The target was a DUF177 domain-containing protein from Campylobacterota, and the binder was a nanobody (VHH). All structures and effects on binding were predicted by computation, and none was measured.

Target sequence: MKIVFDKIGSTAKPFELEVRGIQMAGILQKSGYHRVLLDANVYGQLELDCDRCGVTYTSPADYALKLTLSDMFSEDKDDLDIIEFLDGVIDLTYILESEINALKESYHYCSKCDDSDEDFEIEY

Starting nanobody sequence: QLQLVESGGGLVQAGGSMRLSCAASGTISVYVVGWHRQAPGKQRELVAKILASWITYDDSVKGRFTISRDNTKNTVYLQMNSLKVEDTAVYYCAAEELGEDGETYWGQGTQVTVSS

The site lay mainly on the target's β-strands. With each chain numbered sequentially, rather than by an antibody scheme, Ser29 and Val30 of CDR1 met a nonpolar patch of target Ala12, Pro14 and Ile27. In CDR2, Ala52, Ser53 and Trp54 faced the more polar target residues Glu16, Gln23, Asn41, Tyr43 and Asp62. In CDR3, Leu98, Gly99 and Glu100 lay over target Gly26, Ile27, Leu37 and Asp39. Every mutation was made in the binder, starting from the best design so far, termed the parent.

## Design 1: Leu98→Arg

Leu98→Arg in CDR3 caused a large predicted loss of binding. Leucine had rested against target Gly26, Ile27 and Asp39, whereas the mutant could not be placed reliably. Arginine can pair with aspartate, but a nearby opposite charge was apparently insufficient in this parent.

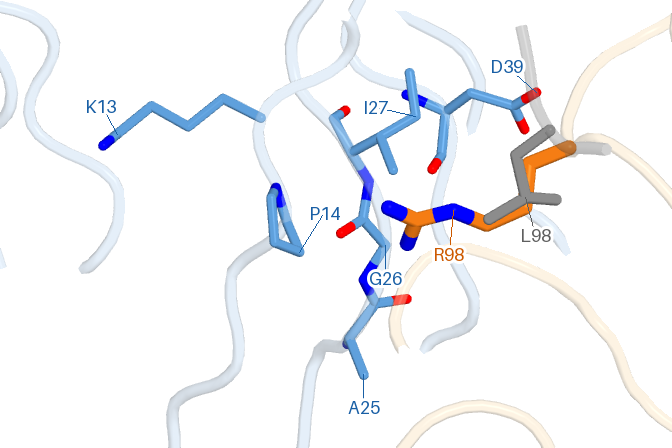
Leu98→Arg overlaid on the parent's pose, with the old side chain gray, the new one orange and target residues, including Gly26, Ile27 and Asp39, blue. Each close-up shows one of several predicted models, with close polar atoms joined by dashes; the text goes by what most predictions agree on, which may be fewer bonds.

## Design 2: Ser53→Asn and Leu98→Ile

Combining Ser53→Asn with Leu98→Ile gave a design that ranked far worse. In the parent, Ser53 hydrogen-bonded to target Glu16, Gln23 and Tyr43, and Leu98 covered target Gly26, Ile27 and Asp39. Although both mutations preserved chemical character, no dependable binding geometry emerged, and neither could be blamed individually.

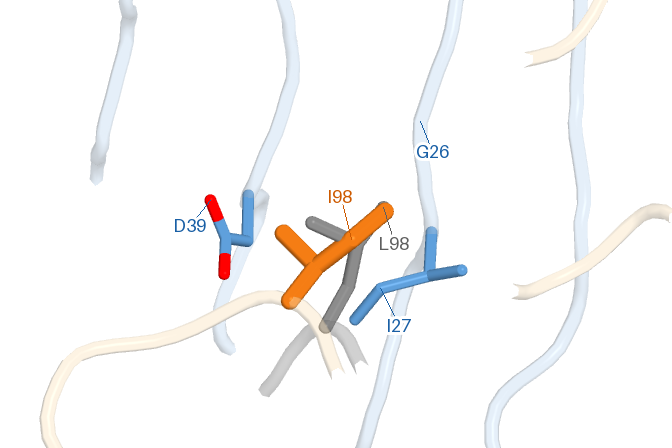
Leu98→Ile on the parent's pose, beside target Gly26, Ile27 and Asp39.

## Design 3: Ala52→Leu

Ala52→Leu in CDR2 improved predicted binding and was carried forward. Alanine had touched only target Glu16, while leucine also reached Ala25, and binder Ser53 gained a backbone hydrogen bond to Glu16. The added packing and backbone bond plausibly outweighed the loss of Ser53's bonds to target Gln23 and Tyr43 and of Leu98's contact with target Gly26.

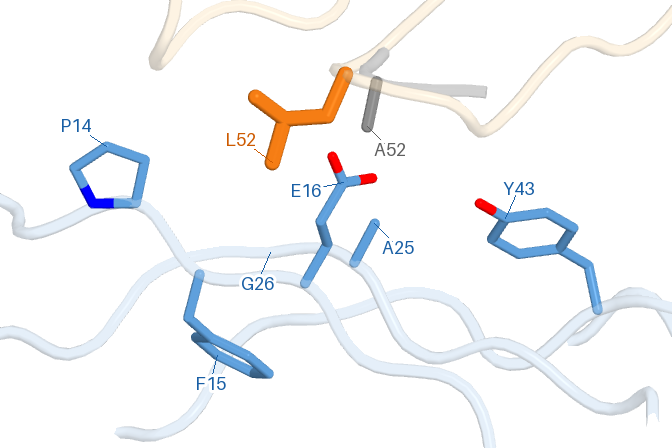
Ala52→Leu with target residues including Glu16, Ala25 and Tyr43.

## Design 4: Ser29→Asp

With Ser29→Asp in CDR1, the design ranked better and became the parent. Serine had only grazed target Pro14 in the preceding model, and aspartate settled against its ring. No salt bridge appeared, so closer packing was the likelier explanation.

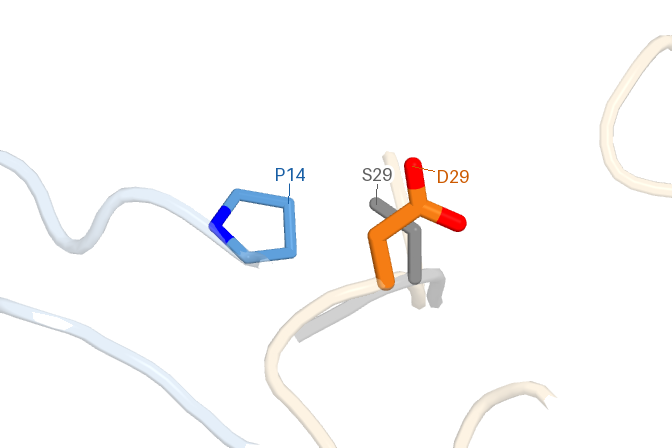
Ser29→Asp beside target Pro14.

## Design 5: Asp29→Val

The Asp29→Val mutant was predicted to bind more weakly, so aspartate stayed. Both residues lay against target Pro14, leaving the difference unexplained by contacts. A polar side chain may have suited the surroundings better, despite the nonpolar partner.

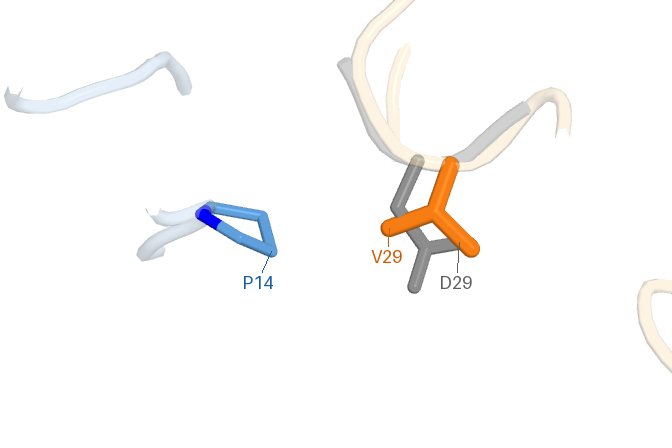
Asp29→Val next to target Pro14.

## Design 6: Gly99→Leu and Glu100→Tyr

Together, Gly99→Leu and Glu100→Tyr sharply reduced predicted binding. Gly99 had made a backbone hydrogen bond to target Asp39, while Glu100 brushed target Gln29, Ser31 and Leu37. The mutant's placement was uncertain. CDR3 may have needed glycine's conformational freedom or lacked room for added bulk, but the two effects were inseparable.

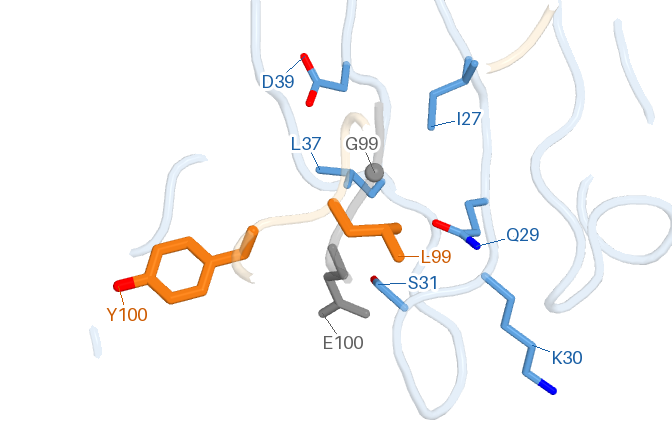
Gly99→Leu and Glu100→Tyr near target Gln29, Ser31, Leu37 and Asp39.

## Design 7: Leu52→Ile

Leu52→Ile ranked far worse than the parent. Isoleucine retained the packing against target Glu16 and Ala25, and binder Ser53 even regained its hydrogen bond to target Tyr43, so the contacts did not account for the loss. Branching closer to the backbone may have strained CDR2.

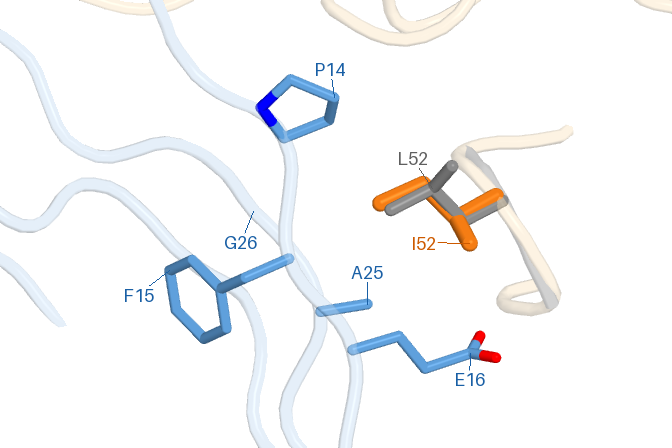
Leu52→Ile among target residues including Glu16 and Ala25.

## Design 8: Leu51→Phe and Leu98→Arg

Leu51→Phe with Leu98→Arg produced a predicted gain, and both were carried forward. Leu51 had scarcely reached target Ala25 and Gly26, whereas phenylalanine covered both and Ile27. Arg98 gave up leucine's contact with target Gly26 but packed against Ile27 and Ala40, formed a salt bridge with Asp39, and hydrogen-bonded to the Asp39 backbone and to Asn41. Binder Ser53 also recovered its bond to target Tyr43.

The same arginine had fared badly in Design 1, suggesting that its value depended on context. Binder Phe51, or the previously acquired Leu52 and Asp29, may have helped position it, but neither new mutation could be credited alone.

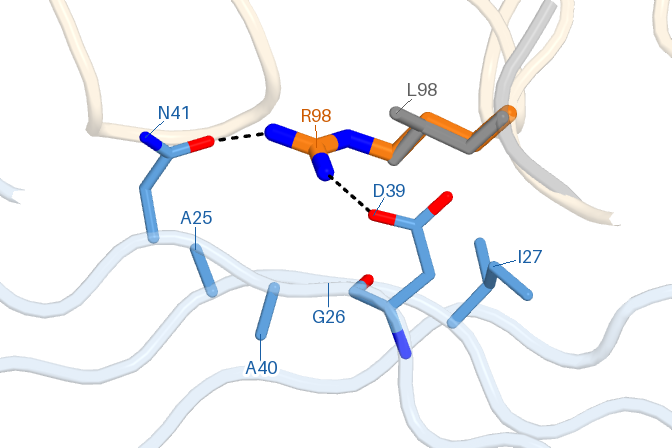
Leu98→Arg with target residues including Ile27, Asp39, Ala40 and Asn41.

## Design 9: Val30→Ile

Val30→Ile in CDR1 left predicted binding essentially unchanged, and valine was kept. Either side chain contacted target Ala12, Pro14 and Ile27. This nonpolar patch seemed to accommodate the extra carbon without rewarding it.

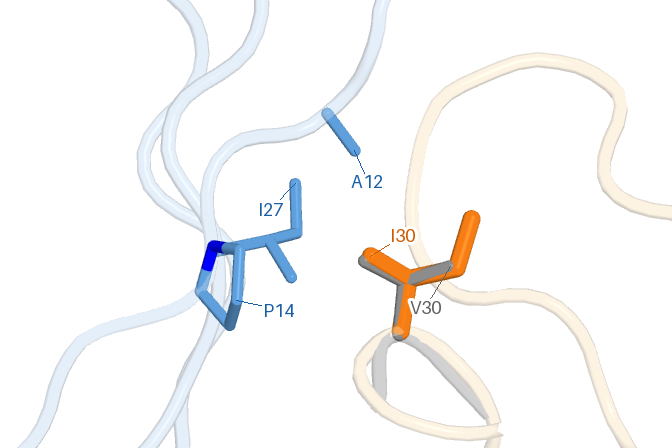
Val30→Ile against target Ala12, Pro14 and Ile27.

## Design 10: Ser53→Trp and Glu100→Asn

The design carrying Ser53→Trp and Glu100→Asn was expected to be a much weaker binder. Tryptophan hydrogen-bonded to target Glu16 and lay against Glu16 and Gln23, but lacked serine's backbone bond to Glu16 and its bonds to Gln23 and Tyr43. Asn100 made only glancing contacts, where glutamate had formed a backbone bond to target Gln29 and rested on Ser31.

The nanobody also shifted, losing the packing of Leu52 on target Ala25 and of Trp54 on target Asp62. The bulky indole may have disrupted the polar network, although either mutation could have contributed.

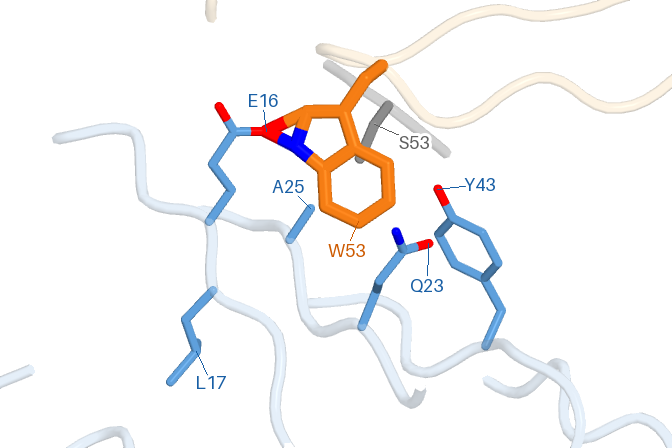
Ser53→Trp near target Glu16, Gln23, Ala25 and Tyr43.

## Design 11: Arg98→Tyr

Arg98→Tyr reduced predicted binding. Tyrosine lay across target Gly26, Ile27, Asp39 and Ala40 and hydrogen-bonded to Ala40 and Asn41, but could not reproduce the salt bridge. Binder Val30 and Phe51 also lost target Ile27, and Gly99 lost its bond to target Asp39. The new contacts apparently failed to compensate.

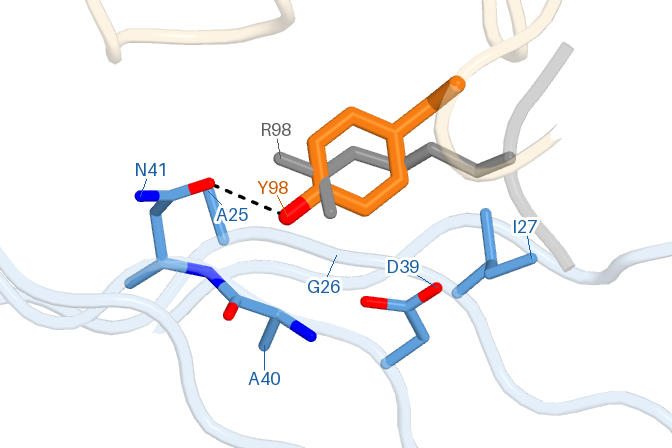
Arg98→Tyr amid target Gly26, Ile27, Asp39, Ala40 and Asn41.

## Design 12: Leu52→Gly

A large predicted loss followed Leu52→Gly. The mutation removed the side chain spanning target Glu16 and Ala25, and no reliable complex was obtained. Glycine probably both sacrificed packing and loosened CDR2.

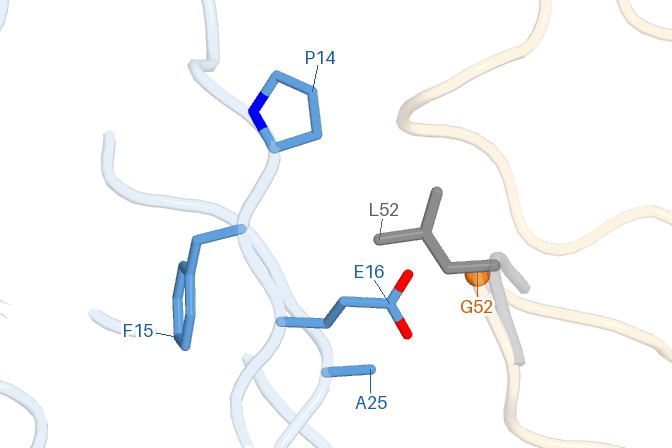
Leu52→Gly superimposed on the parent's pose, near target Glu16 and Ala25.

## Design 13: Trp54→Tyr

Trp54→Tyr ranked about level with the parent, which was retained. Like tryptophan, tyrosine packed against target Asn41, Tyr43 and Asp62, with a backbone hydrogen bond to Tyr43 and a further bond to Asp62. Although binder Ser53 lost its bond to target Tyr43, either aromatic hydrogen-bond donor seemed adequate here.

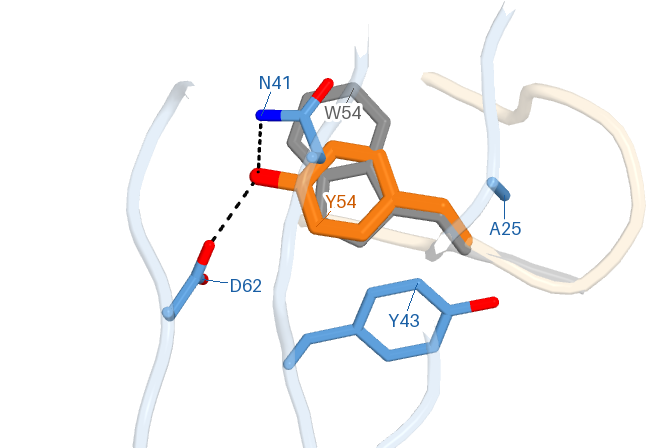
Trp54→Tyr beside target Asn41, Tyr43 and Asp62.

## Design 14: Asp29→Phe

The Asp29→Phe mutant was predicted to bind far more weakly. Aspartate had sat against target Pro14, but with phenylalanine the nanobody found no convincing position. Taken with the valine result, this suggested a preference for a small polar residue over a hydrophobic one.

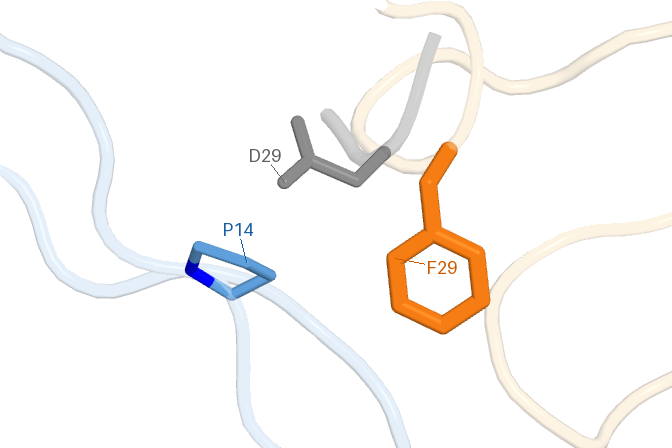
Asp29→Phe laid onto the parent's pose beside target Pro14.

## Design 15: Phe51→Gln

Predicted binding was greatly reduced by Phe51→Gln. The ring had covered target Ala25, Gly26 and Ile27, and its replacement left the binding mode unresolved. A flexible, polar amide was presumably a poor match for this nonpolar stretch, where alanine and glycine leave room for a flat ring.

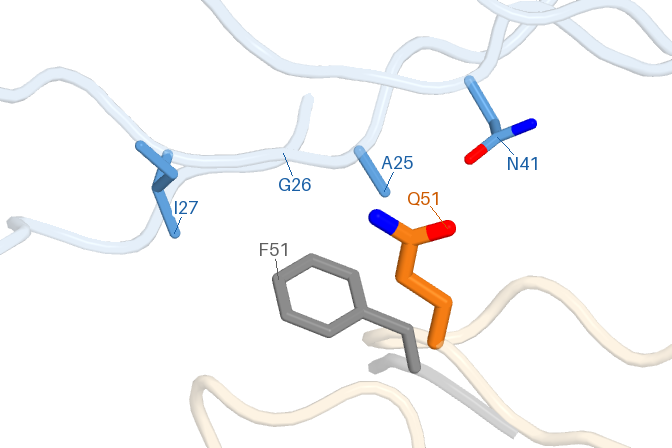
Phe51→Gln on the parent's pose, near target Ala25, Gly26 and Ile27.

## Design 16: Arg98→His

Arg98→His was expected to yield a weaker binder. Histidine touched target Ile27 and Asp39 but made neither arginine's salt bridge nor its hydrogen bonds, probably because it is shorter and mostly uncharged. Binder Val30 also lost target Ile27, and Glu100 lost its backbone bond to target Gln29.

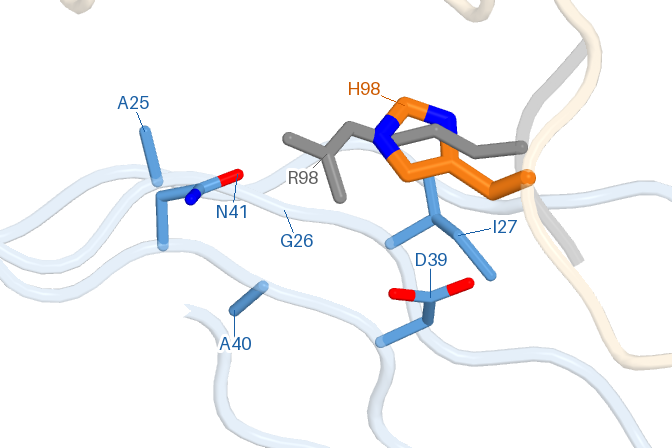
Arg98→His with target residues including Ile27, Asp39 and Asn41.

## Design 17: Trp54→Asn

Trp54→Asn brought a large predicted loss. Asparagine preserved the backbone bond and packing with target Tyr43 but no longer reached Asn41 or Asp62. Binder Leu52 also parted from target Ala25, and Ser53 lost its bond to target Tyr43. Since tyrosine had been tolerated, aromatic size and reach appeared to matter.

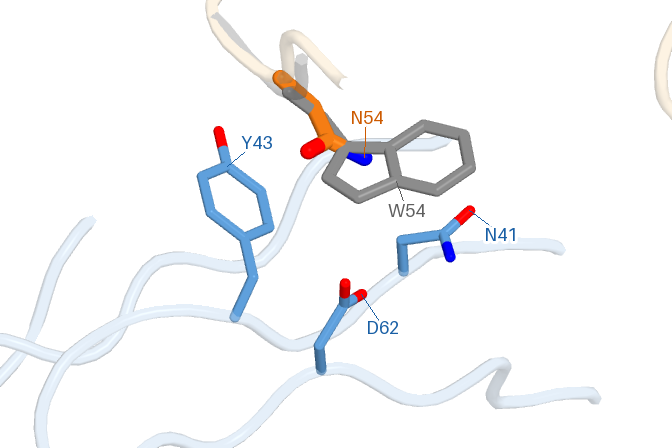
Trp54→Asn facing target Asn41, Tyr43 and Asp62.

## Design 18: Arg98→Pro

With Arg98→Pro, the design ranked far worse. Proline retained only the contact with target Ile27, abandoning Asp39, Ala40 and Asn41. Binder Val30, Ser53 and Trp54 also lost interactions with target Ile27, Tyr43 and Asp62, respectively. Losing Asp39 altogether, along with proline's backbone constraint, may explain why the penalty exceeded those of tyrosine and histidine.

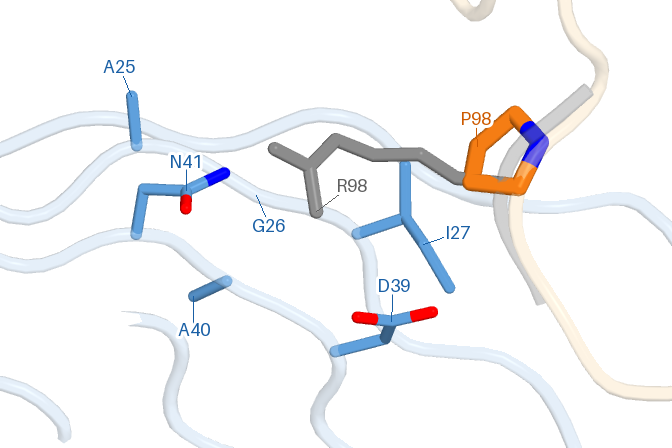
Arg98→Pro near target Ile27, Asp39, Ala40 and Asn41.

## The resulting interface

Design 8 was the best overall, carrying Ser29→Asp, Leu51→Phe, Ala52→Leu and Leu98→Arg. It ranked far better than the starting nanobody, and its interface was modelled with confidence.

Final nanobody sequence: QLQLVESGGGLVQAGGSMRLSCAASGTIDVYVVGWHRQAPGKQRELVAKIFLSWITYDDSVKGRFTISRDNTKNTVYLQMNSLKVEDTAVYYCAAEERGEDGETYWGQGTQVTVSS

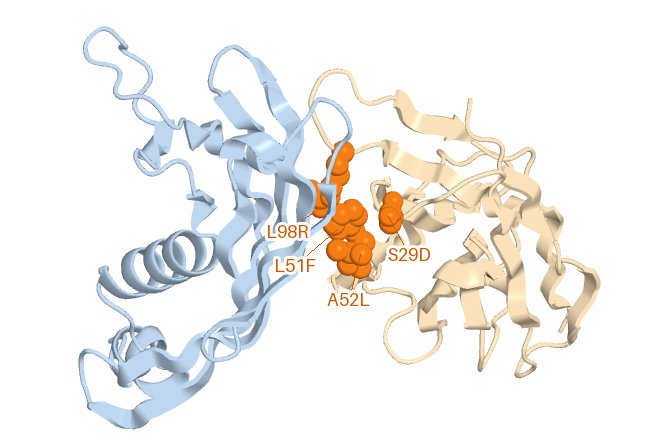
The whole final complex, with the target pale blue, the binder pale orange and side chains that differ from the start as orange spheres.

The predictions favored an interface carried by CDR2 and position 98 of CDR3. In CDR2, this meant phenylalanine at 51 over target Ala25, Gly26 and Ile27, leucine at 52 across target Glu16 and Ala25, a small hydrogen-bonding serine at 53, and tryptophan or tyrosine at 54 reaching target Asn41, Tyr43 and Asp62. With those neighbors in place, arginine was preferred at 98, where it engaged target Asp39 and Asn41. Around target Pro14, CDR1 fared best with aspartate at 29 and valine or isoleucine at 30.

The predictions disfavored hydrophobic residues at binder position 29, polar amides in place of the rings at 51 and 54, isoleucine or glycine at 52, and uncharged replacements for Arg98, especially proline. Enlarging Ser53 or Gly99 and replacing Glu100 also looked unfavorable, although that evidence came only from paired mutations.